What a nanobody needs to hold a greasy, glycine-containing patch on a STAS domain

The target is a STAS domain-containing protein, and the patch in question is an awkward mix. Target residues L23, L29, L30, W49, V53, L56 and P57 offer grease, A25 to G28 form a strip with almost no side chain to grip, and E7, R8, R59 and D90 add charge around them. A binder has to cover the nonpolar surface without stranding polar groups, and find something to hold where the target shows mostly backbone. Everything below, poses and outcomes alike, is a structure prediction model's opinion of the interface, not a lab measurement.

Target sequence: MSEHALERINGVSWPPPSDHAHLYAGAGLLLVELRGDIDLAAVLHVHPWLDSVAALPARLYIVDLRPTTFIDSNGLGMVLRFRERVGRADMDFGLLCTRHTHRLLRAHGAWDVLSPAATLGEVLAGRRRRSAR

The binder is a nanobody of 116 residues, numbered straight along the chain rather than by an antibody scheme.

Starting binder sequence: QVQLQESGGGLVQPGGSLRLSCAASGDISSFHILGWYRQSPGKQRELVATIFRDGSTSHVYSVKGRFTISRENAKNAWYLQMNSLKPEDTGVYYCHAFKSFSNQSWGQGTQVTVSS

This is the structural model for those sequences.
Amino acid sequence: MSEHALERINGVSWPPPSDHAHLYAGAGLLLVELRGDIDLAAVLHVHPWLDSVAALPARLYIVDLRPTTFIDSNGLGMVLRFRERVGRADMDFGLLCTRHTHRLLRAHGAWDVLSPAATLGEVLAGRRRRSAR
Amino acid sequence: QVQLQESGGGLVQPGGSLRLSCAASGDISSFHILGWYRQSPGKQRELVATIFRDGSTSHVYSVKGRFTISRENAKNAWYLQMNSLKPEDTGVYYCHAFKSFSNQSWGQGTQVTVSS
């Protein structure tokens, strides 16, 4: 399944997440795209919106950090809380990021927990290997 | 906004079957997620099953193999076939349709009671 199969979910939750977050859906997936500077100011708007996303049902929740220009420990904390919320038994989580985020993930010991990948295909391939076992 | 109405709930013995229906007042083909939720007394509303716009489905572990969600876009409806019912399945079942955060709807709920 390619990223072209995902459709943007339009409309505004309450409270609105500003331009920092967009939601895409398809094939039982929900992809949260985080954009721009994800610091404490952004977290104040995005965190409640992520709670609304976590209430939506999906087989796999993906957080996409590739469009971020900056993310700090507040932003990472928000992603970790979202993973915990959607990561009940049987729910899957994936993270997409570029190399610019790798240092932060390693510094906070989050690499293994979030298992970052560079592409949607890599996230899906990792899930298939785990499911086949 | 579409309006949703559940039907098909009732009293059934353990091991029995029920089929819930959710009828929508308008077109459902453009909705990204259609679902069934349930709420047991004293508990929070919980997800039971979903069906996405492309037909892909998901069921929570406790109902997997026993419940099946399906949809009929031509009838603006979706269903929950519930087999091998257990007392712990007792609760109010709600249908939910999601097009966007500003365009989603809940039904009023239908009672399902599984008791001998």

In the starting model, binder F101 (CDR3) sat among the target's S13, L23, W49, S52, V53 and L56, with F98 beside it on I9 and L56. From CDR2, F52 lay on G26 and G28, R53 formed a salt bridge with E7, and D54 and S56 hydrogen-bonded to the backbone of A27 and G28. I33, L47 and T50 all touched P57. This was the first baseline.

1. The first mutant was H32Y+S58D+F98N. In the baseline, H32 (CDR1) touched the target's I9, S58 (CDR2) lay on R59, and F98 contacted I9 and L56. Consider the three together: relative to the baseline, the predicted affinity of this binder for the target was greatly lowered, so the baseline stayed. The model no longer settled on a reliable placement for the binder. One likely contributor is F98N, which put a polar side chain where a nonpolar ring had met I9 and L56, but the mutations were not separated.

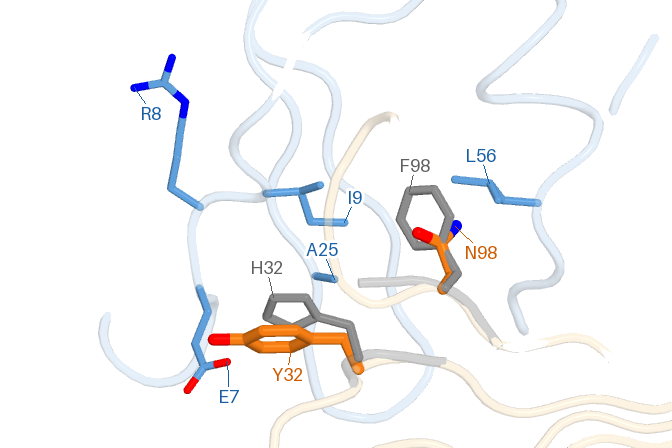
Close-up of H32Y and F98N laid onto the earlier design's pose, with the old side chains gray, the new ones orange and target residues E7, R8, I9, A25 and L56 blue. Throughout, dashed lines are the polar contacts of just the one model drawn; the description keeps to bonds found in a majority of the models.

2. Next came Q104E, late in CDR3. Q104 had no lasting contact with the target. The effect of Q104E on binding was predicted to be detrimental, and the baseline was kept. E104 made no lasting contact either; the one recorded change was that the binder's F101 lost its contact with S13. The contacts don't really explain the result.

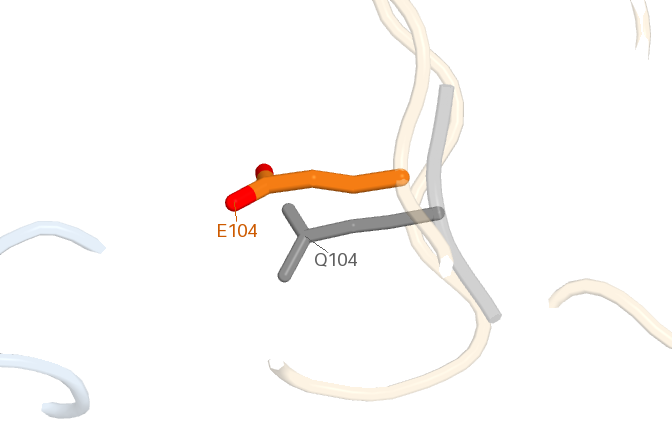
Close-up of Q104E, with no target residue close enough to be drawn.

3. This mutant was T50I+F52N+F101A. T50 had touched P57, F52 had covered G26 and G28, and F101 had filled the space between S13, L23, W49, S52, V53 and L56. Binding with T50I+F52N+F101A was predicted to worsen greatly, leaving the baseline in place. No dependable pose came out. Alanine is far smaller than phenylalanine, so F101A probably left nonpolar surface uncovered, though F52N and T50I could also have contributed.

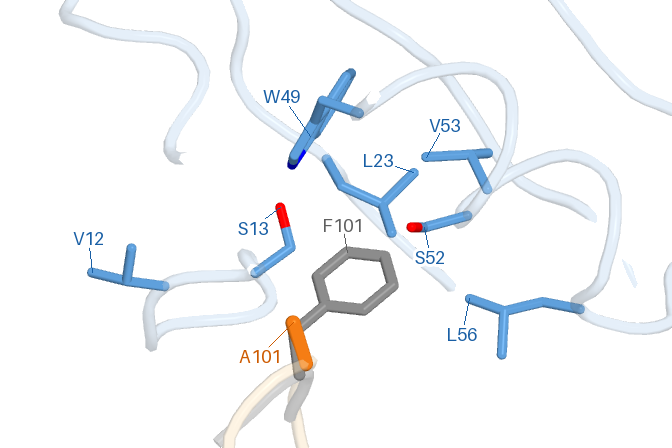
Close-up of F101A laid onto the earlier design's pose, with target residues V12, S13, L23, W49, S52, V53 and L56.

4. F52A tested position 52 by itself. F52 was the CDR2 ring resting on the target's G26 and G28. Predicted binding by the F52A variant trailed that of the baseline by a wide margin, and the mutation was dropped. The model lost confidence in where the binder sat. With no other mutation to blame, the likely reason is the loss of a large aromatic side chain over a strip that offers little else to hold.

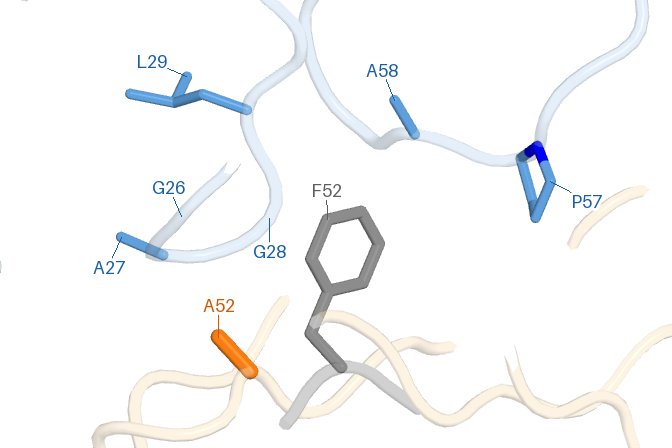
Close-up of F52A, with target residues G26, A27, G28, L29, P57 and A58.

5. I33N+F52L changed CDR1 and CDR2 together. I33 had contacted P57, and F52 had covered G26 and G28. Relative to the baseline, I33N+F52L was predicted to bind far worse, so neither mutation was carried forward. Again there was no trustworthy pose. Leucine is greasy but not aromatic, which may be why it did not stand in for F52; the polar N33 facing P57 is an equally plausible culprit.

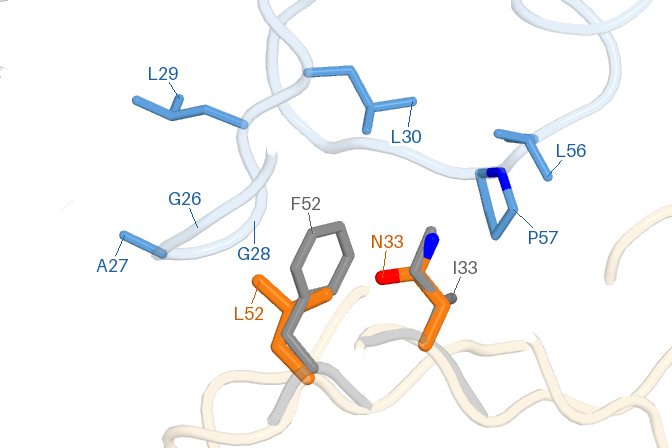
Close-up of I33N and F52L laid onto the earlier design's pose, with target residues G26, A27, G28, L29, L30, L56 and P57.

6. F52N+F101Y+S102R followed. F52 and F101 had the contacts already described, while S102 (CDR3) only grazed V12. Consider this combination: relative to the baseline, predicted affinity was greatly lowered, and the baseline stood. The interface could not be placed with any assurance. Asparagine at 52 gave up the nonpolar ring, a probable cost, but the separate effects of F101Y and S102R can't be read from this mutant.

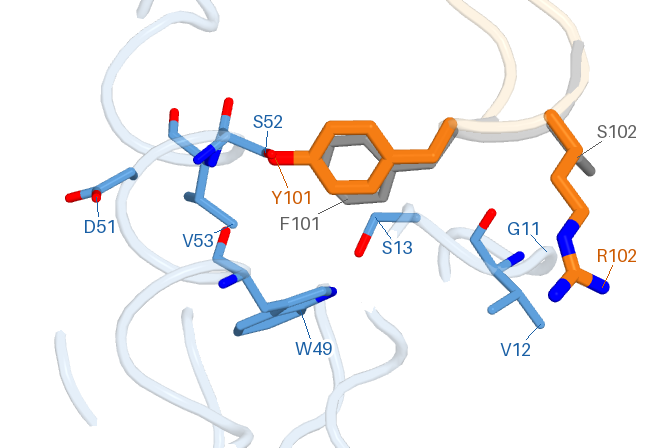
Close-up of F101Y and S102R laid onto the earlier design's pose, with target residues G11, V12, S13, W49, D51, S52 and V53.

7. S58L was another single mutation. S58 sat against the target's R59. The effect of S58L on binding was predicted to be strongly favorable, and S58L became part of the new baseline. L58 still lay on R59, F52 now reached P57 and R59, and I33 gained L56. In exchange, F52 let go of G26, D54 lost its hydrogen bond to the backbone of A27, and S56 loosened from A27. Leucine is larger and less polar than serine, so it probably buried more nonpolar surface here.

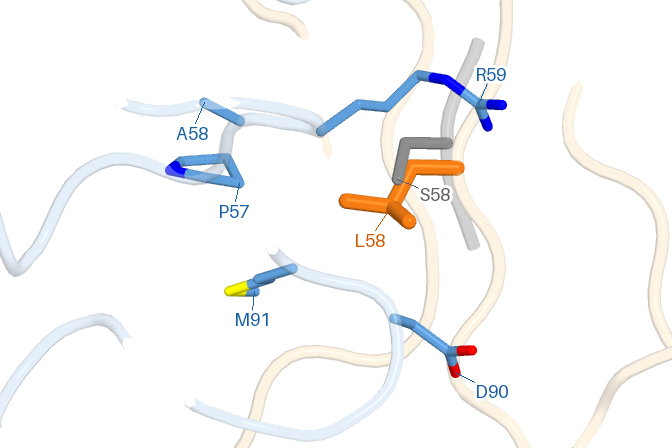
Close-up of S58L, with target residues P57, A58, R59, D90 and M91.

8. T50Y+F52Y+S56T reworked CDR2. In the new baseline, T50 touched P57, F52 covered G28, P57, A58 and R59, and S56 was only loosely near A27 and G28. Binding with T50Y+F52Y+S56T was predicted to improve, and all three were carried forward. Y50 contacted P57 and A58 and hydrogen-bonded to the backbone of R59. Y52 covered G26, A27 and G28 and hydrogen-bonded to the backbone of P57. T56 rested on A27, and D54 regained its hydrogen bond there, while I33 lost L56. Tyrosine offers both a ring and a polar hydroxyl, which may have suited this backbone-rich surface, but the gain can't be divided among the three.

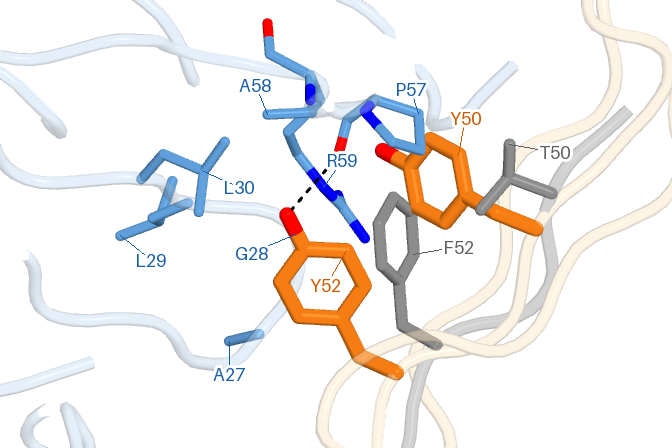
Close-up of T50Y and F52Y, with target residues A27, G28, L29, L30, P57, A58 and R59.

9. Y50R+S102D came next. Y50 held P57, A58 and the backbone of R59; S102 still only brushed V12. Predicted binding by the Y50R+S102D variant trailed that of the baseline by a wide margin, so the baseline was unchanged. The pose became unreliable. Y50R removed a ring and brought positive charge near the target's own R59, a likely problem, although S102D was present too.

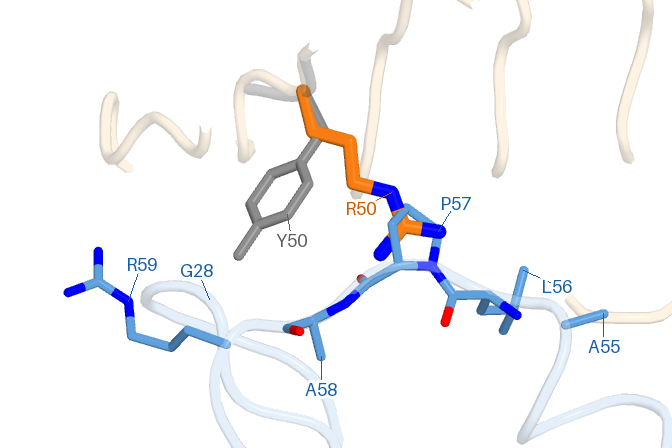
Close-up of Y50R laid onto the earlier design's pose, with target residues G28, A55, L56, P57, A58 and R59.

10. T56I+F98I put isoleucine at two positions. T56 had rested on A27, and F98 on I9 and L56. Relative to the baseline, T56I+F98I was predicted to bind far worse, and both were discarded. The model offered no firm placement. Isoleucine is nonpolar but lacks an aromatic ring, so F98I may have been the costly half; this mutant alone can't show it.

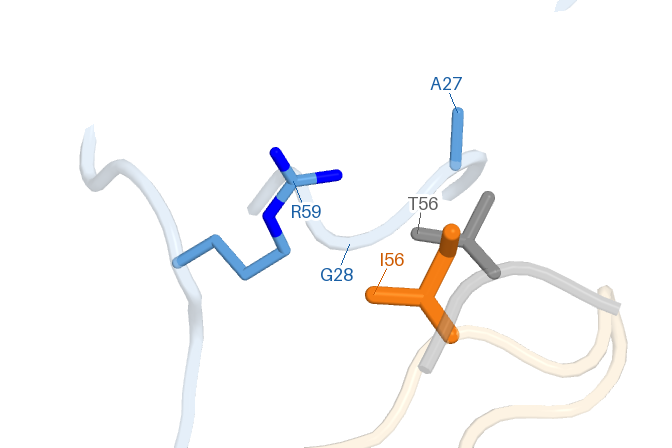
Close-up of T56I, with target residues A27, G28 and R59.

11. Y52F removed a single hydroxyl. Y52 covered G26, A27 and G28 and hydrogen-bonded to the backbone of P57. Consider Y52F: relative to the baseline, predicted affinity was greatly lowered, and Y52 stayed. This time the ring still had plenty to touch, namely A25, G26, A27, G28 and L29, but the hydrogen bond to P57 was gone and D54 lost its contact with A27. The missing hydroxyl is the likely reason, since the ring itself remained.

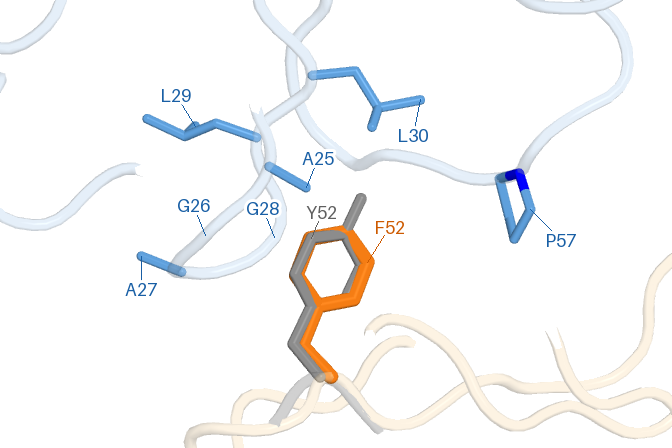
Close-up of Y52F, with target residues A25, G26, A27, G28, L29, L30 and P57.

12. Y50F made the same change two residues earlier. Y50 contacted P57 and A58 and hydrogen-bonded to the backbone of R59. The effect of Y50F on binding was predicted to be about neutral, and the baseline kept Y50. F50 lay on P57, A58 and R59, and Y52 picked up L29. The ring probably matters more than the hydroxyl here.

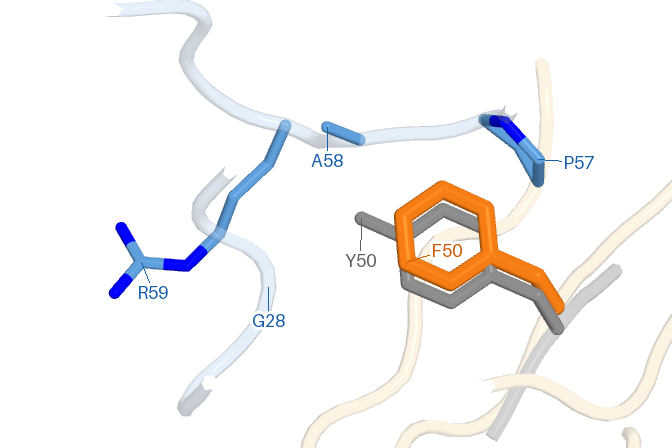
Close-up of Y50F, with target residues G28, P57, A58 and R59.

13. F98Y tested position 98 by itself. F98 sat on I9 and L56. Binding with F98Y was predicted to worsen greatly, and F98 was retained. No credible pose survived. The ring was kept, so the added polar hydroxyl, in a contact made with two greasy residues, is the likely trouble.

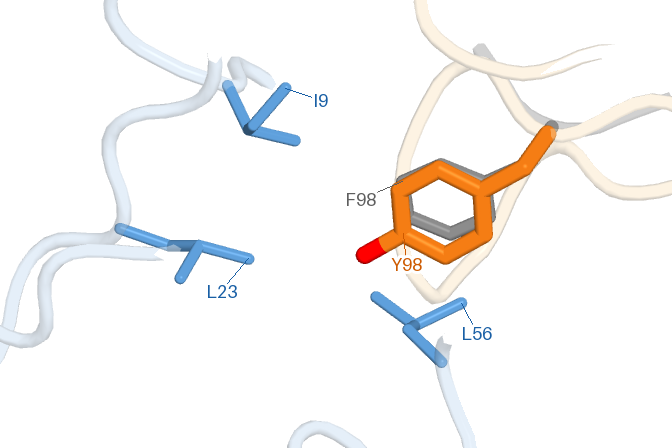
Close-up of F98Y laid onto the earlier design's pose, with target residues I9, L23 and L56.

14. L58P+S102D paired CDR2 with CDR3. L58 lay on R59, and S102 was barely in reach of V12. Predicted binding by the L58P+S102D variant surpassed that of the baseline, and both mutations were carried forward. P58 still lay on R59, and D102 formed a backbone-to-backbone hydrogen bond with V12. Y50 added a hydrogen bond to the backbone of A58, and Y52 reached A25 and L29, while D54 lost its hydrogen bond to A27. Proline kept a nonpolar contact at 58, which probably helped preserve the fit, but the pair can't be split.

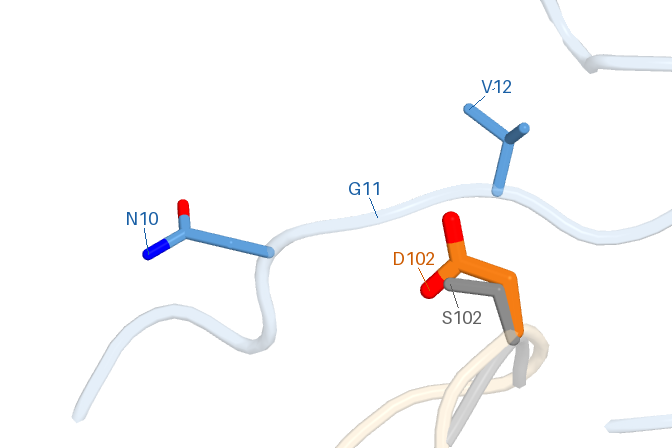
Close-up of S102D, with target residues N10, G11 and V12.

15. H32N+T56H+P58T was the next mutant. In the new baseline, H32 touched E7 and I9, T56 rested on A27, and P58 lay on R59. Relative to the baseline, H32N+T56H+P58T was predicted to bind worse, and none of it was kept. N32 held only I9, H56 spread over A27, G28 and R59, and T58 hardly met R59. D54 regained its hydrogen bond to A27, but Y50 lost the one to A58 and Y52 lost L29. Threonine is more polar than proline, which may have weakened the contact at 58, though three changes were in play.

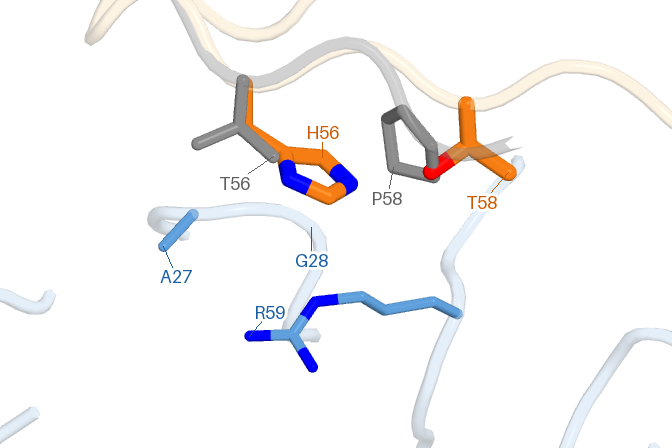
Close-up of T56H and P58T, with target residues A27, G28 and R59.

16. H32F+F98G followed. H32 touched E7 and I9; F98 touched I9 and L56. Consider the pair: relative to the baseline, predicted affinity was greatly lowered, and the baseline held. The binder's position could no longer be called with confidence. Glycine has no side chain to cover I9 and L56, so F98G is a likely cause, but H32F was not tested apart from it.

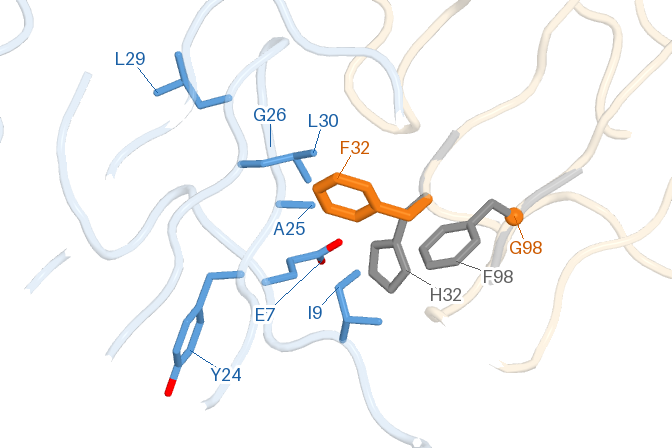
Close-up of H32F and F98G laid onto the earlier design's pose, with target residues E7, I9, Y24, A25, G26, L29 and L30.

17. P58A+S100W was the last mutant. P58 lay on R59, and S100 (CDR3) hydrogen-bonded to the backbone of N10. The effect of P58A+S100W on binding was predicted to be detrimental, and the baseline was unchanged. W100 touched I9, N10, G11, P15, L23 and W49 and hydrogen-bonded to the backbone of W14. D102 gained a hydrogen bond to S13, and D54 one to the backbone of A27. But A58 had no lasting contact, Y50 lost its hydrogen bond to A58, D54 no longer rested on A27, and F101 lost L23. Alanine was probably too small to replace proline at 58, and the tryptophan's many contacts did not make up the difference.

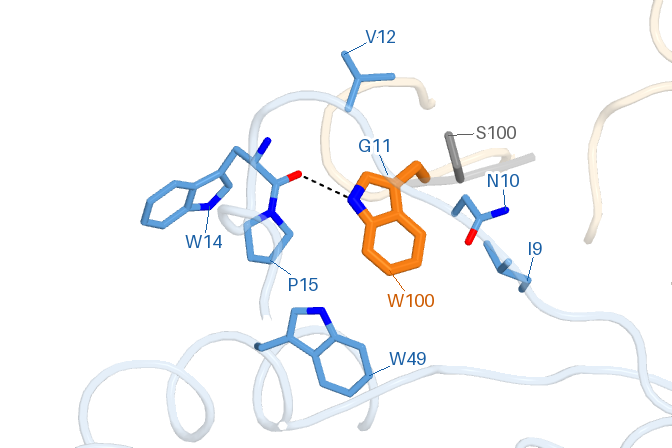
Close-up of S100W, with target residues I9, N10, G11, V12, W14, P15 and W49.

The best design overall was therefore the baseline set by L58P+S102D. It differs from the start by T50Y, F52Y, S56T, S58P and S102D, and its predicted binding is far better than the starting design's.

Final binder sequence: QVQLQESGGGLVQPGGSLRLSCAASGDISSFHILGWYRQSPGKQRELVAYIYRDGTTPHVYSVKGRFTISRENAKNAWYLQMNSLKPEDTGVYYCHAFKSFDNQSWGQGTQVTVSS

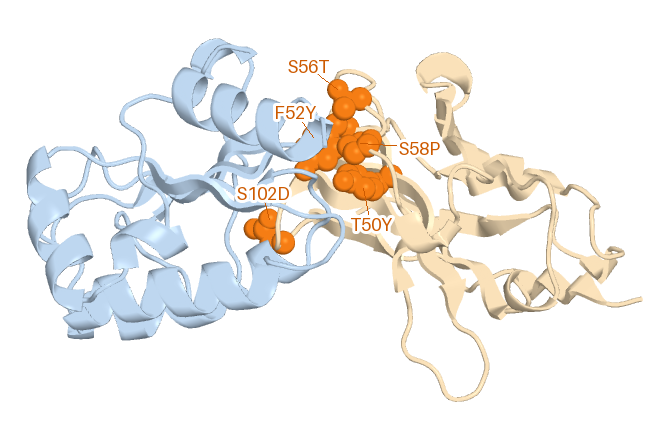
The whole final complex, with the target pale blue, the binder pale orange and the side chains that differ from the start shown as orange spheres.

So what does this target want? The predictions favor phenylalanine at binder position 98, against I9 and L56: tyrosine alone was far worse, and asparagine, isoleucine and glycine failed in combinations. F101 fills the largest nonpolar contact and looks worth keeping, but it was only ever changed alongside F52. Position 52 wants a ring plus a hydroxyl over the alanine-glycine strip, since both F52A and the later Y52F were far worse. Position 50 wants a ring near P57 and A58, with or without the hydroxyl; arginine there looks risky. Position 58 favors a nonpolar side chain of some size against R59. Leucine clearly helped, proline did well alongside S102D, and aspartate, threonine and alanine all appeared in losing combinations.

R53, salt-bridged to E7, was never varied, so its value is untested. I would also leave Q104 alone, even though its contacts don't say why. Above all, avoid polar or shrunken side chains where the binder meets grease, and don't assume that more contacts mean better predicted binding: Y52F and S100W both came with plenty.